User: The target is a DUF2237 domain-containing protein.

Target sequence: MENSRNVLGNELEICCGSPVTGWYRNGKCETNLSDRGAHVICAEMTAEFLEFTKAQGNDLSTPAPMFDFPGLQPGDRWCLCASRWKEALDAGVAPPVVLPATEESALNYVSLEELKQNALDV

Starting minibinder: PLSERERRVIEEALRELRRRGAEYGIQVASPYDEREGRYVVALMVHGPDLSKEEALRIARRILEAYLRRRGQPVLLERIVFLVYNQ

This is the structural model for those sequences.
């Protein structure tokens, strides 16, 4: 059984436990073939991104209690769909990313350089 | 309110929707609203490959086909949809 790896080649770290995130709702941005969105990029929400992605059809702000989703606010960390992060990057509004908590398959969608240029505290 | 039989038929249709919806990246929650006598069918669409409008069309088609097969297509009128995207 292999442990999930981050984009730095190390063991994948917790992205956020409050609100709990991840495809498996275990706080990690782990994925599998059933995760059609590839929720692998750990990002810290900004108001600008939340407004942008909602306008693109990805409403992360509105609660969905039936799915235990409270809605996100700026400062929350979340496992984003990789193509939604790329979409924001192309529009100049990508939220900052947490590289140790970003799962390695994110590199199928964006370069490590793009992630590093948008990483928290680098 | 829905009869016990009618609720069982809708619950069967909802199990079919959960099974088939997973193939499209659609996650389903379907509480019964006792006050209104109807099911609230919430759909969470994961990823950008399927629009909310397309997901709704798929879900309605699956439920309608099942209910028609059971001789009870009118029960679709007892279902309201909410659609989310992540």
């Amino acid at each position: 059984m292999e442990n999930s790896r981050n984009v730095l080649g190390n063991e994948l770290e917790i992205c956020c436990g409050s609100p709990v995130t991840g495809w498996y709702r275990n706080g990690k941005c782990e994925t599998n073939l059933s995760d059609r969105g590839a929720h692998v990029i750990c990002a810290e929400m900004t108001a600008e991104f939340l407004e942008f992605t909602k306008a693109q059809g990805n409403d992360l702000s509105t609660p969905a209690p039936m799915f235990d989703f409270p809605g996100l606010q700026p400062g929350d960390r979340w496992c984003l769909c990789a193509s939604r992060w790329k979409e924001a990057l192309d529009a100049g509004v990508a939220p900052p990313v947490v590289l140790p908590a970003t799962e390695e398959s994110a590199l199928n969608y964006v370069s490590l350089e793009e992630l590093k240029q948008n990483a928290l505290d680098v | 309110p829905l009869s016990e039989r009618e609720r069982r038929v809708i619950e069967e249709a909802l199990r079919e929707l959960r099974r088939r919806g997973a193939e499209y990246g659609i996650q389903v929650a379907s509480p019964y609203d006792e006050r209104e006598g109807r099911y609230v069918v919430a759909l969470m669409v994961h990823g950008p490959d399927l629009s909310k409008e397309e997901a709704l069309r798929i879900a309605r088609r699956i439920l309608e086909a099942y209910l028609r097969r059971r001789g009870q297509p009118v029960l679709l009128e007892r279902i309201v949809f909410l659609v989310y995207n992540q």

Advisor: All the structures and binding effects I describe come from computational prediction, not from laboratory measurement.

User: The first design has isoleucine in place of Val40, arginine in place of Pro48 and histidine in place of Gln86. Does this raise, lower or preserve binding?

Advisor: It raises predicted binding, and this design becomes the parent. In a binder loop, Pro48 only grazes the target, whereas Arg48 lies against target Ser83, Arg84 and Glu87, forming a salt bridge with Glu87 despite the like charge of Arg84. At the binder's C-terminus, His86 keeps glutamine's contact with target Phe69, adds Leu60 and hydrogen-bonds to the Asp59 backbone. Binder His46 also gains a hydrogen bond to target His39, while position 40 changes little. No substitution can be credited alone.

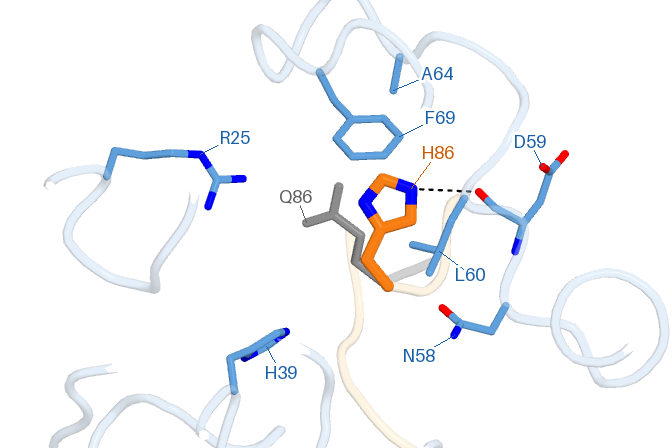
Histidine in place of Gln86 near target His39, Asp59, Leu60 and Phe69, with the old side chain gray, the new one orange and target residues blue. These views use one predicted model apiece and draw its polar contacts as dashes; a bond that most other predictions lack is treated as absent in the text.

User: What is the net effect of glutamine in place of Tyr24 and alanine in place of Asp49?

Advisor: A predicted gain, and both carry forward. Position 24 in the first helix and position 49 in a loop only brush target Arg36, before and after. Binder Arg48 trades its packing on target Ser83 and Glu87 for a hydrogen bond to the Gln56 backbone. These contacts do not clearly explain the gain.

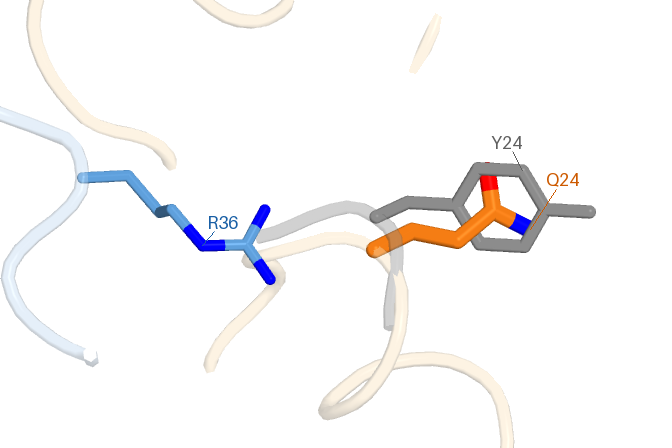
Glutamine in place of Tyr24, beside target Arg36.

User: Is valine in place of Ala42 likely to gain or lose affinity?

Advisor: It is predicted to lose a great deal, so the parent stays. Ala42, on the second strand, sits against target Met66 and Phe67. Valine keeps only Phe67, and binder Ile40 and Tyr84 lose their packing on Met66 and Phe67 respectively. Its branched side chain probably disturbs a close fit between the sheet and this target loop.

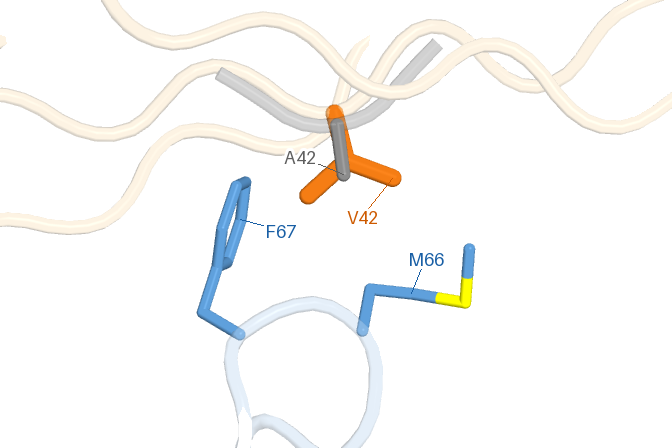
Valine in place of Ala42, with target Met66 and Phe67.

User: Does the binder stick better with alanine in place of Met44 and glutamine in place of His86?

Advisor: No, predicted binding is far worse. Ala44, on the second strand, still meets target Phe67, but offers less nonpolar surface than methionine. Gln86 gives up the bond to the target's Asp59 backbone and the contact with Leu60. Binder Gln27 gains contact with Phe67, but Pro31 and Ile40 slip off target Met66. Either substitution could be responsible.

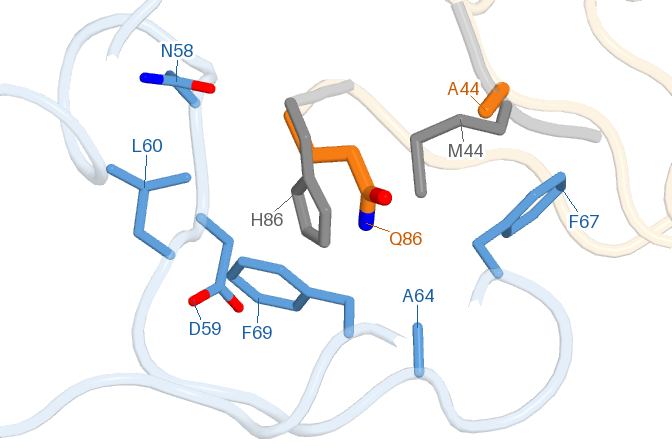
Alanine in place of Met44 and glutamine in place of His86, with target Asp59, Leu60, Phe67 and Phe69.

User: Do valine in place of Ile40 and leucine in place of His86 raise, lower or preserve binding?

Advisor: They lower it sharply in the prediction. Valine still rests on target Met66, and leucine on Leu60 and Phe69, but leucine's side chain cannot hydrogen-bond to the Asp59 backbone. Binder Arg48 also loses its hold on target Gln56 and Arg84, although Gly47 gains a backbone bond to Arg84. Nonpolar contact alone may be insufficient at position 86.

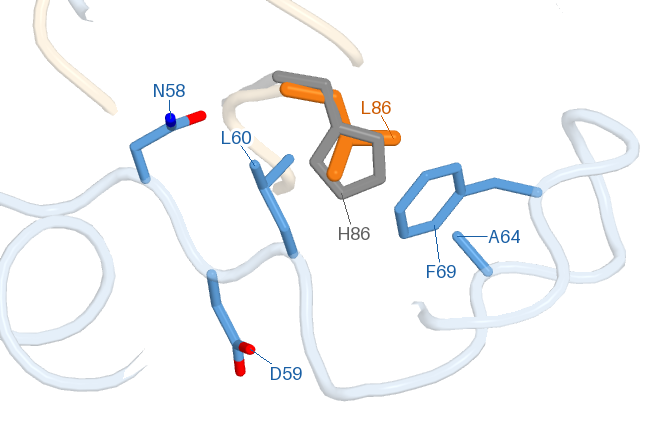
Leucine in place of His86, near target Asp59, Leu60 and Phe69.

User: What is the net effect of phenylalanine in place of Tyr84 and glutamine in place of His86?

Advisor: A predicted loss. On the third strand, Phe84 covers target Ala64 and Phe67 just as tyrosine does. Gln86 retains target Leu60 and Phe69 but misses the Asp59 backbone. That bond is the visible difference, though removing the tyrosine hydroxyl may also matter.

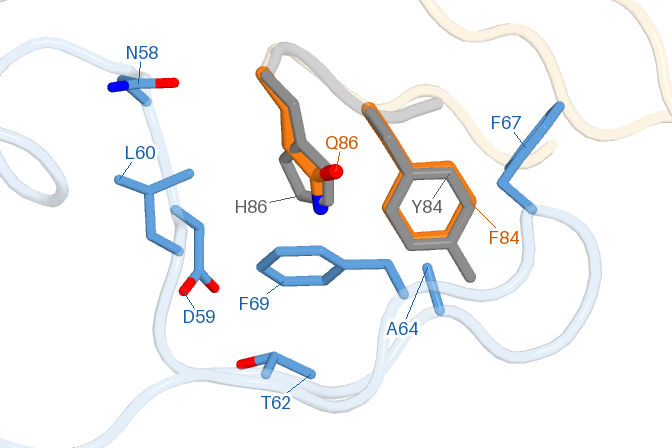
Phenylalanine in place of Tyr84 and glutamine in place of His86, with target Asp59, Ala64, Phe67 and Phe69.

User: Consider glycine in place of Pro1, glutamate in place of Pro31 and arginine in place of Glu36. Is affinity likely to rise or fall?

Advisor: It is predicted to rise, making this the parent. Binder positions 1 and 36 have no stable contact with the target, and Glu31 leans on target Met66 as proline does. The contacts offer no explanation, though removing proline from the first strand might suit the sheet.

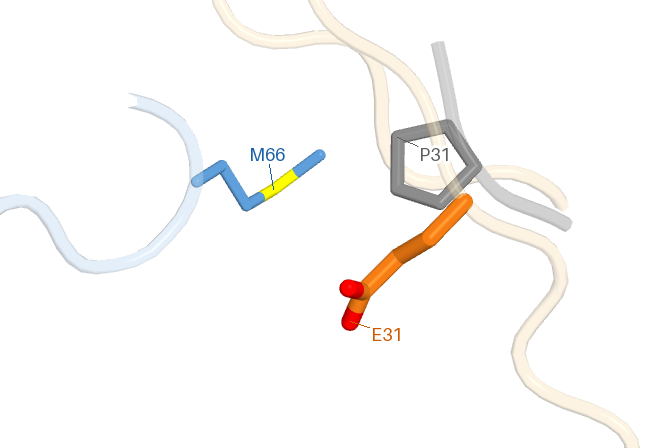
Glutamate in place of Pro31, beside target Met66.

User: Does it stick better with glycine in place of Gln24 and arginine in place of both Tyr84 and His86?

Advisor: No, modelled binding is much worse. Binder Arg84 hydrogen-bonds to the target backbone at Asp59, Thr62 and Pro63, but abandons tyrosine's packing on Ala64 and Phe67. Binder Arg86 loses histidine's bond to Asp59 and brings positive charge near target Arg25. Gly24 remains peripheral, though glycine can weaken a helix. The new hydrogen bonds apparently cannot offset these changes.

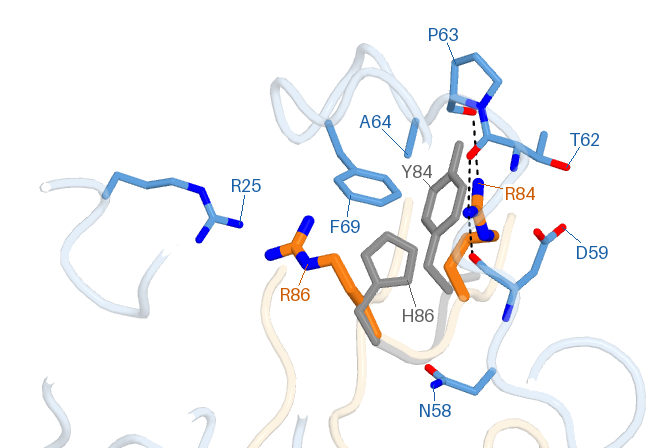
Arginine in place of Tyr84 and His86, with target Arg25, Asp59, Thr62, Pro63 and Ala64.

User: Does tyrosine in place of Arg48 raise, lower or preserve binding?

Advisor: It raises predicted binding and joins the parent. Arginine hydrogen-bonds to target Gln56 and pairs with Glu87, but sits near the positive target Arg84. Tyrosine lies against both Arg84 and Glu87 and hydrogen-bonds to each. A neutral ring probably suits this mixed-charge helix because it supplies broad contact without repulsion.

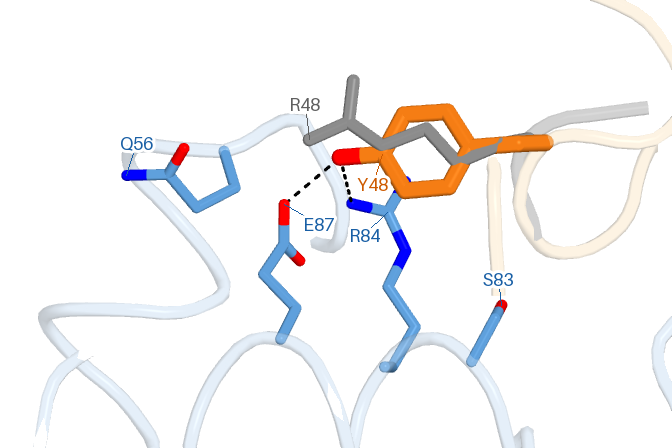
Tyrosine in place of Arg48, with target Gln56, Ser83, Arg84 and Glu87.

User: What is the net effect of arginine in place of Tyr48 and glutamine in place of His86?

Advisor: A large predicted loss. Arg48 recovers the salt bridge with target Glu87, but again crowds the like charge of target Arg84. Gln86 again lacks the bond to the target's Asp59 backbone. The previous design shows that the arginine is unfavorable by itself, and the glutamine probably adds to the cost.

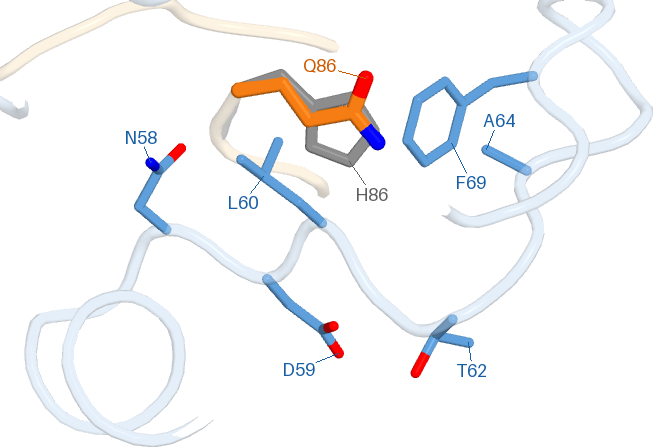
Glutamine in place of His86, near target Asp59, Leu60 and Phe69.

User: Are alanine in place of Glu31 and isoleucine in place of Ala49 likely to gain or lose affinity?

Advisor: They are expected to lose affinity. Ile49 now presses against target Arg36, while the short Ala31 scarcely reaches target Met66. Perhaps the Met66 contact is worth more, or isoleucine suits its loop poorly; this design cannot separate the two.

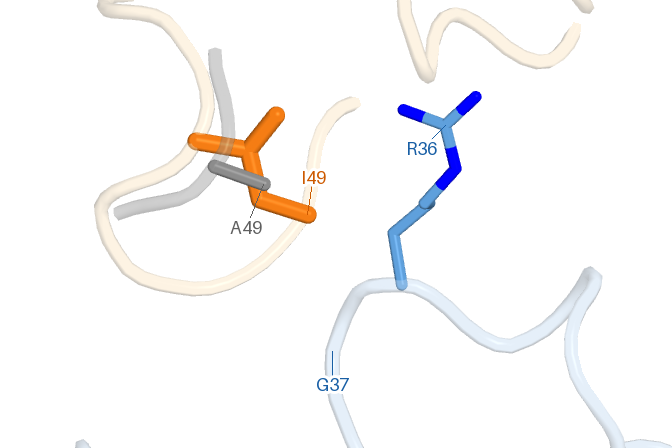
Isoleucine in place of Ala49, with target Arg36 and Gly37.

User: Does it stick better with arginine in place of Ser30, tryptophan in place of Leu43 and phenylalanine in place of Leu82?

Advisor: No, computed binding is far worse. These strand positions are marginal to the interface: 30 and 43 still only skim target Met66 and Phe67, and 82 loses its faint contact with Met66. That hardly explains the drop, although larger side chains might strain the binder's own fold.

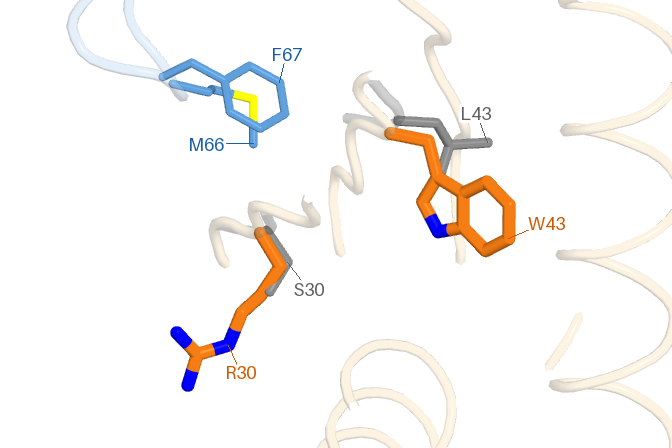
Arginine in place of Ser30 and tryptophan in place of Leu43, near target Met66 and Phe67.

User: Does tyrosine in place of Glu23 raise, lower or preserve binding?

Advisor: It roughly preserves predicted binding, and the parent keeps glutamate. This helix position hydrogen-bonds to target Arg36 through its backbone, which either residue can supply.

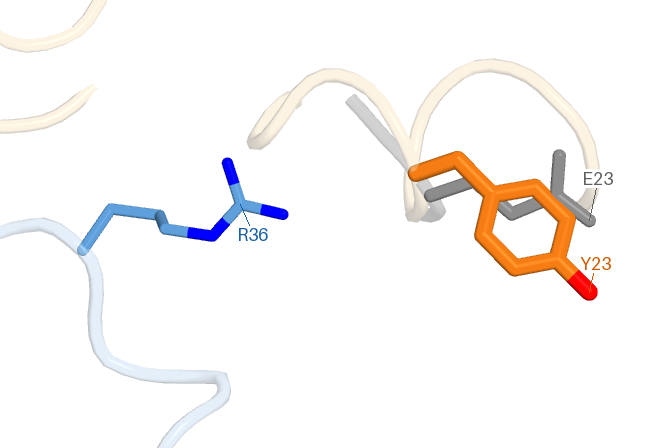
Tyrosine in place of Glu23, beside target Arg36.

User: What is the net effect of arginine in place of Ala42?

Advisor: A net loss in the prediction. Arginine still meets target Met66 and Phe67, but binder Glu31 and Ile40 lose Met66, and Tyr84 loses target Ala64. New contacts from binder Gln27 to target Phe67 and from Lys52 to the Gly57 backbone do not compensate. As with valine, a larger residue seems to unsettle its neighbors, though flexible arginine costs less.

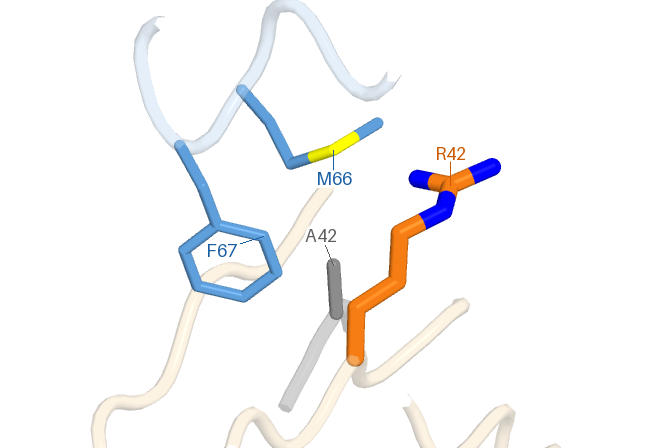
Arginine in place of Ala42, with target Met66 and Phe67.

User: Take threonine in place of Gln24, valine in place of Ser30 and phenylalanine in place of Tyr48. Is affinity likely to rise or fall?

Advisor: Likely neither; predicted affinity holds, and the parent is unchanged. Phe48 loses tyrosine's hydrogen bonds but lies against target Ser83, Arg84 and Glu87. Positions 24 and 30 stay peripheral, and the backbone bond to target Arg36 shifts from binder Glu23 to Ala22. The ring may matter more than its hydroxyl, unless the other substitutions mask a loss.

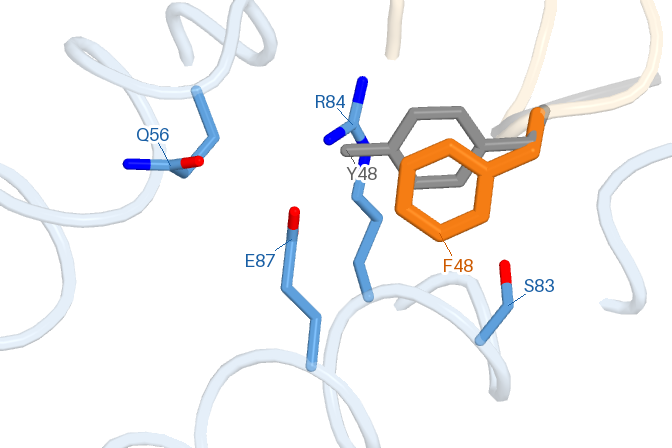
Phenylalanine in place of Tyr48, with target Ser83, Arg84 and Glu87.

User: Does it stick better with leucine in place of Gln27, phenylalanine in place of Lys52 and isoleucine in place of Asn85?

Advisor: No, predicted binding falls steeply. On the first strand, Leu27 loses glutamine's contact with target Trp23. Phe52, in the second helix, drifts from target Gly57, and Ile85, on the third strand, cannot make asparagine's hydrogen bond to target Arg84. Binder Tyr48 reaches target Ser83 but also loses its bond to Arg84, and His86 loses its backbone bond to target His39. The nonpolar replacements appear to disrupt a polar network.

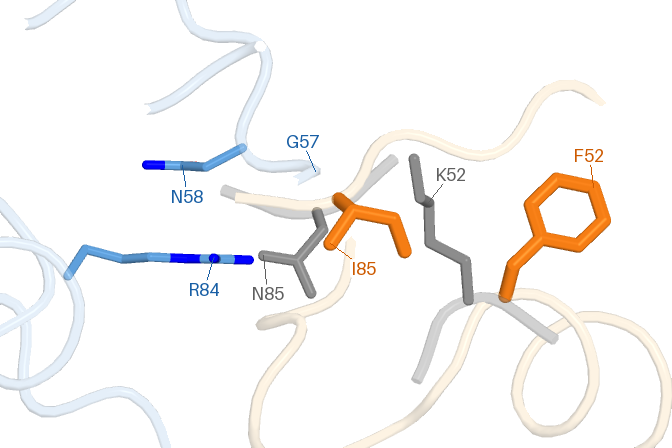
Phenylalanine in place of Lys52 and isoleucine in place of Asn85, with target Gly57, Asn58 and Arg84.

User: Do phenylalanine in place of His46 and isoleucine in place of His86 raise, lower or preserve binding?

Advisor: They greatly lower modelled binding. Phe46, in a loop, still sits against target Trp23 and His39, and Ile86 against Leu60 and Phe69. However, each loses a hydrogen bond, to His39 and the Asp59 backbone respectively. Histidine's ability to both pack and bond probably matters at one or both sites.

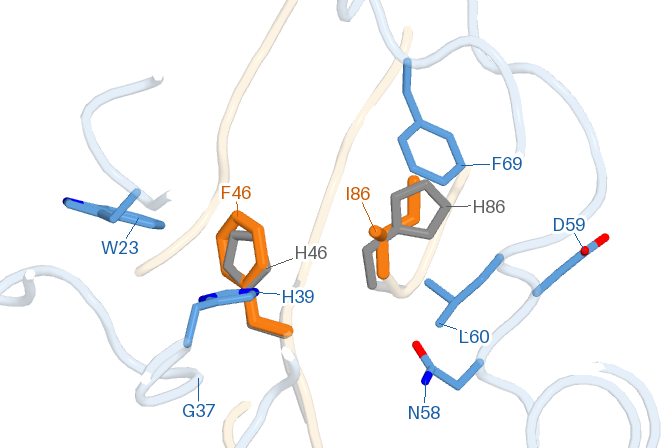
Phenylalanine in place of His46 and isoleucine in place of His86, with target Trp23, His39, Asp59 and Phe69.

User: What is the net effect of lysine in place of both Ala29 and Glu31, with aspartate in place of Ala42?

Advisor: A predicted loss. Lys29, on the first strand, and Asp42 still contact target Met66 and Phe67, but Lys31 and binder Ile40 lose Met66. Binder His46 and Lys52 pick up target Gly37 and Gly57. Charges are probably poor substitutes for alanine against this nonpolar patch.

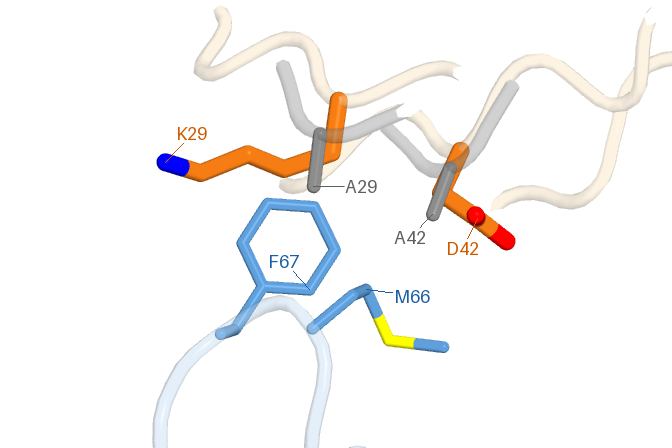
Lysine in place of Ala29 and aspartate in place of Ala42, with target Met66 and Phe67.

User: Are isoleucine in place of Gln27, valine in place of His46 and tryptophan in place of Gly47 likely to gain or lose affinity?

Advisor: They are predicted to lose heavily, and the binder has no reliable placement, so its new contacts are unknown. In the parent, Gln27 and His46 meet target Trp23, His46 bonds to target His39, and Gly47 lies near target Cys81, Ser83 and Arg84. Tryptophan may not fit there, but that is conjecture.

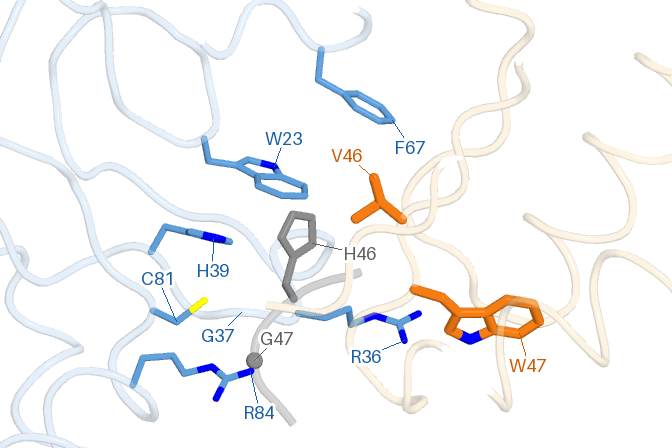
Valine in place of His46 and tryptophan in place of Gly47, overlaid on the parent's pose near target Trp23, His39, Cys81 and Arg84.

User: Which design is best overall?

Advisor: The parent that gains Tyr48. It also carries Gly1, Gln24, Glu31, Arg36, Ile40, Ala49 and His86, and is predicted to bind far better than the starting design, with a confidently modelled interface.

Its sequence: GLSERERRVIEEALRELRRRGAEQGIQVASEYDERRGRYIVALMVHGYALSKEEALRIARRILEAYLRRRGQPVLLERIVFLVYNH

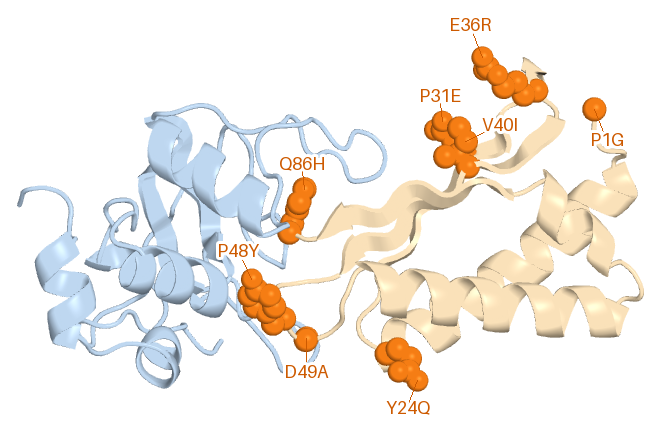
The final complex, with the target pale blue, the binder pale orange and side chains that differ from the start as orange spheres.

User: What does this target want from a binder?

Advisor: The predictions favor a close-fitting sheet against target Met66 and Phe67. Binder Ala29 and Ala42 provide small side chains, surrounded by packing from Glu31, Ile40, Met44 and the aromatic Tyr84. At position 48 they favor a neutral aromatic ring against target Arg84 and Glu87.

They also favor polar residues with specific partners: binder His86 bonding to the target's Asp59 backbone while contacting Leu60 and Phe69, His46 against target Trp23 and His39, and Asn85 bonding to target Arg84. Binder Gln27 adds contact with Trp23. These preferences are less certain, since each of these positions changes only alongside others.

The clearest things to avoid are valine or arginine at binder position 42 and arginine in place of the ring at 48. Designs that trade the hydrogen-bonding residues for nonpolar ones, or add bulk at the sheet's marginal positions, also fare poorly in the predictions.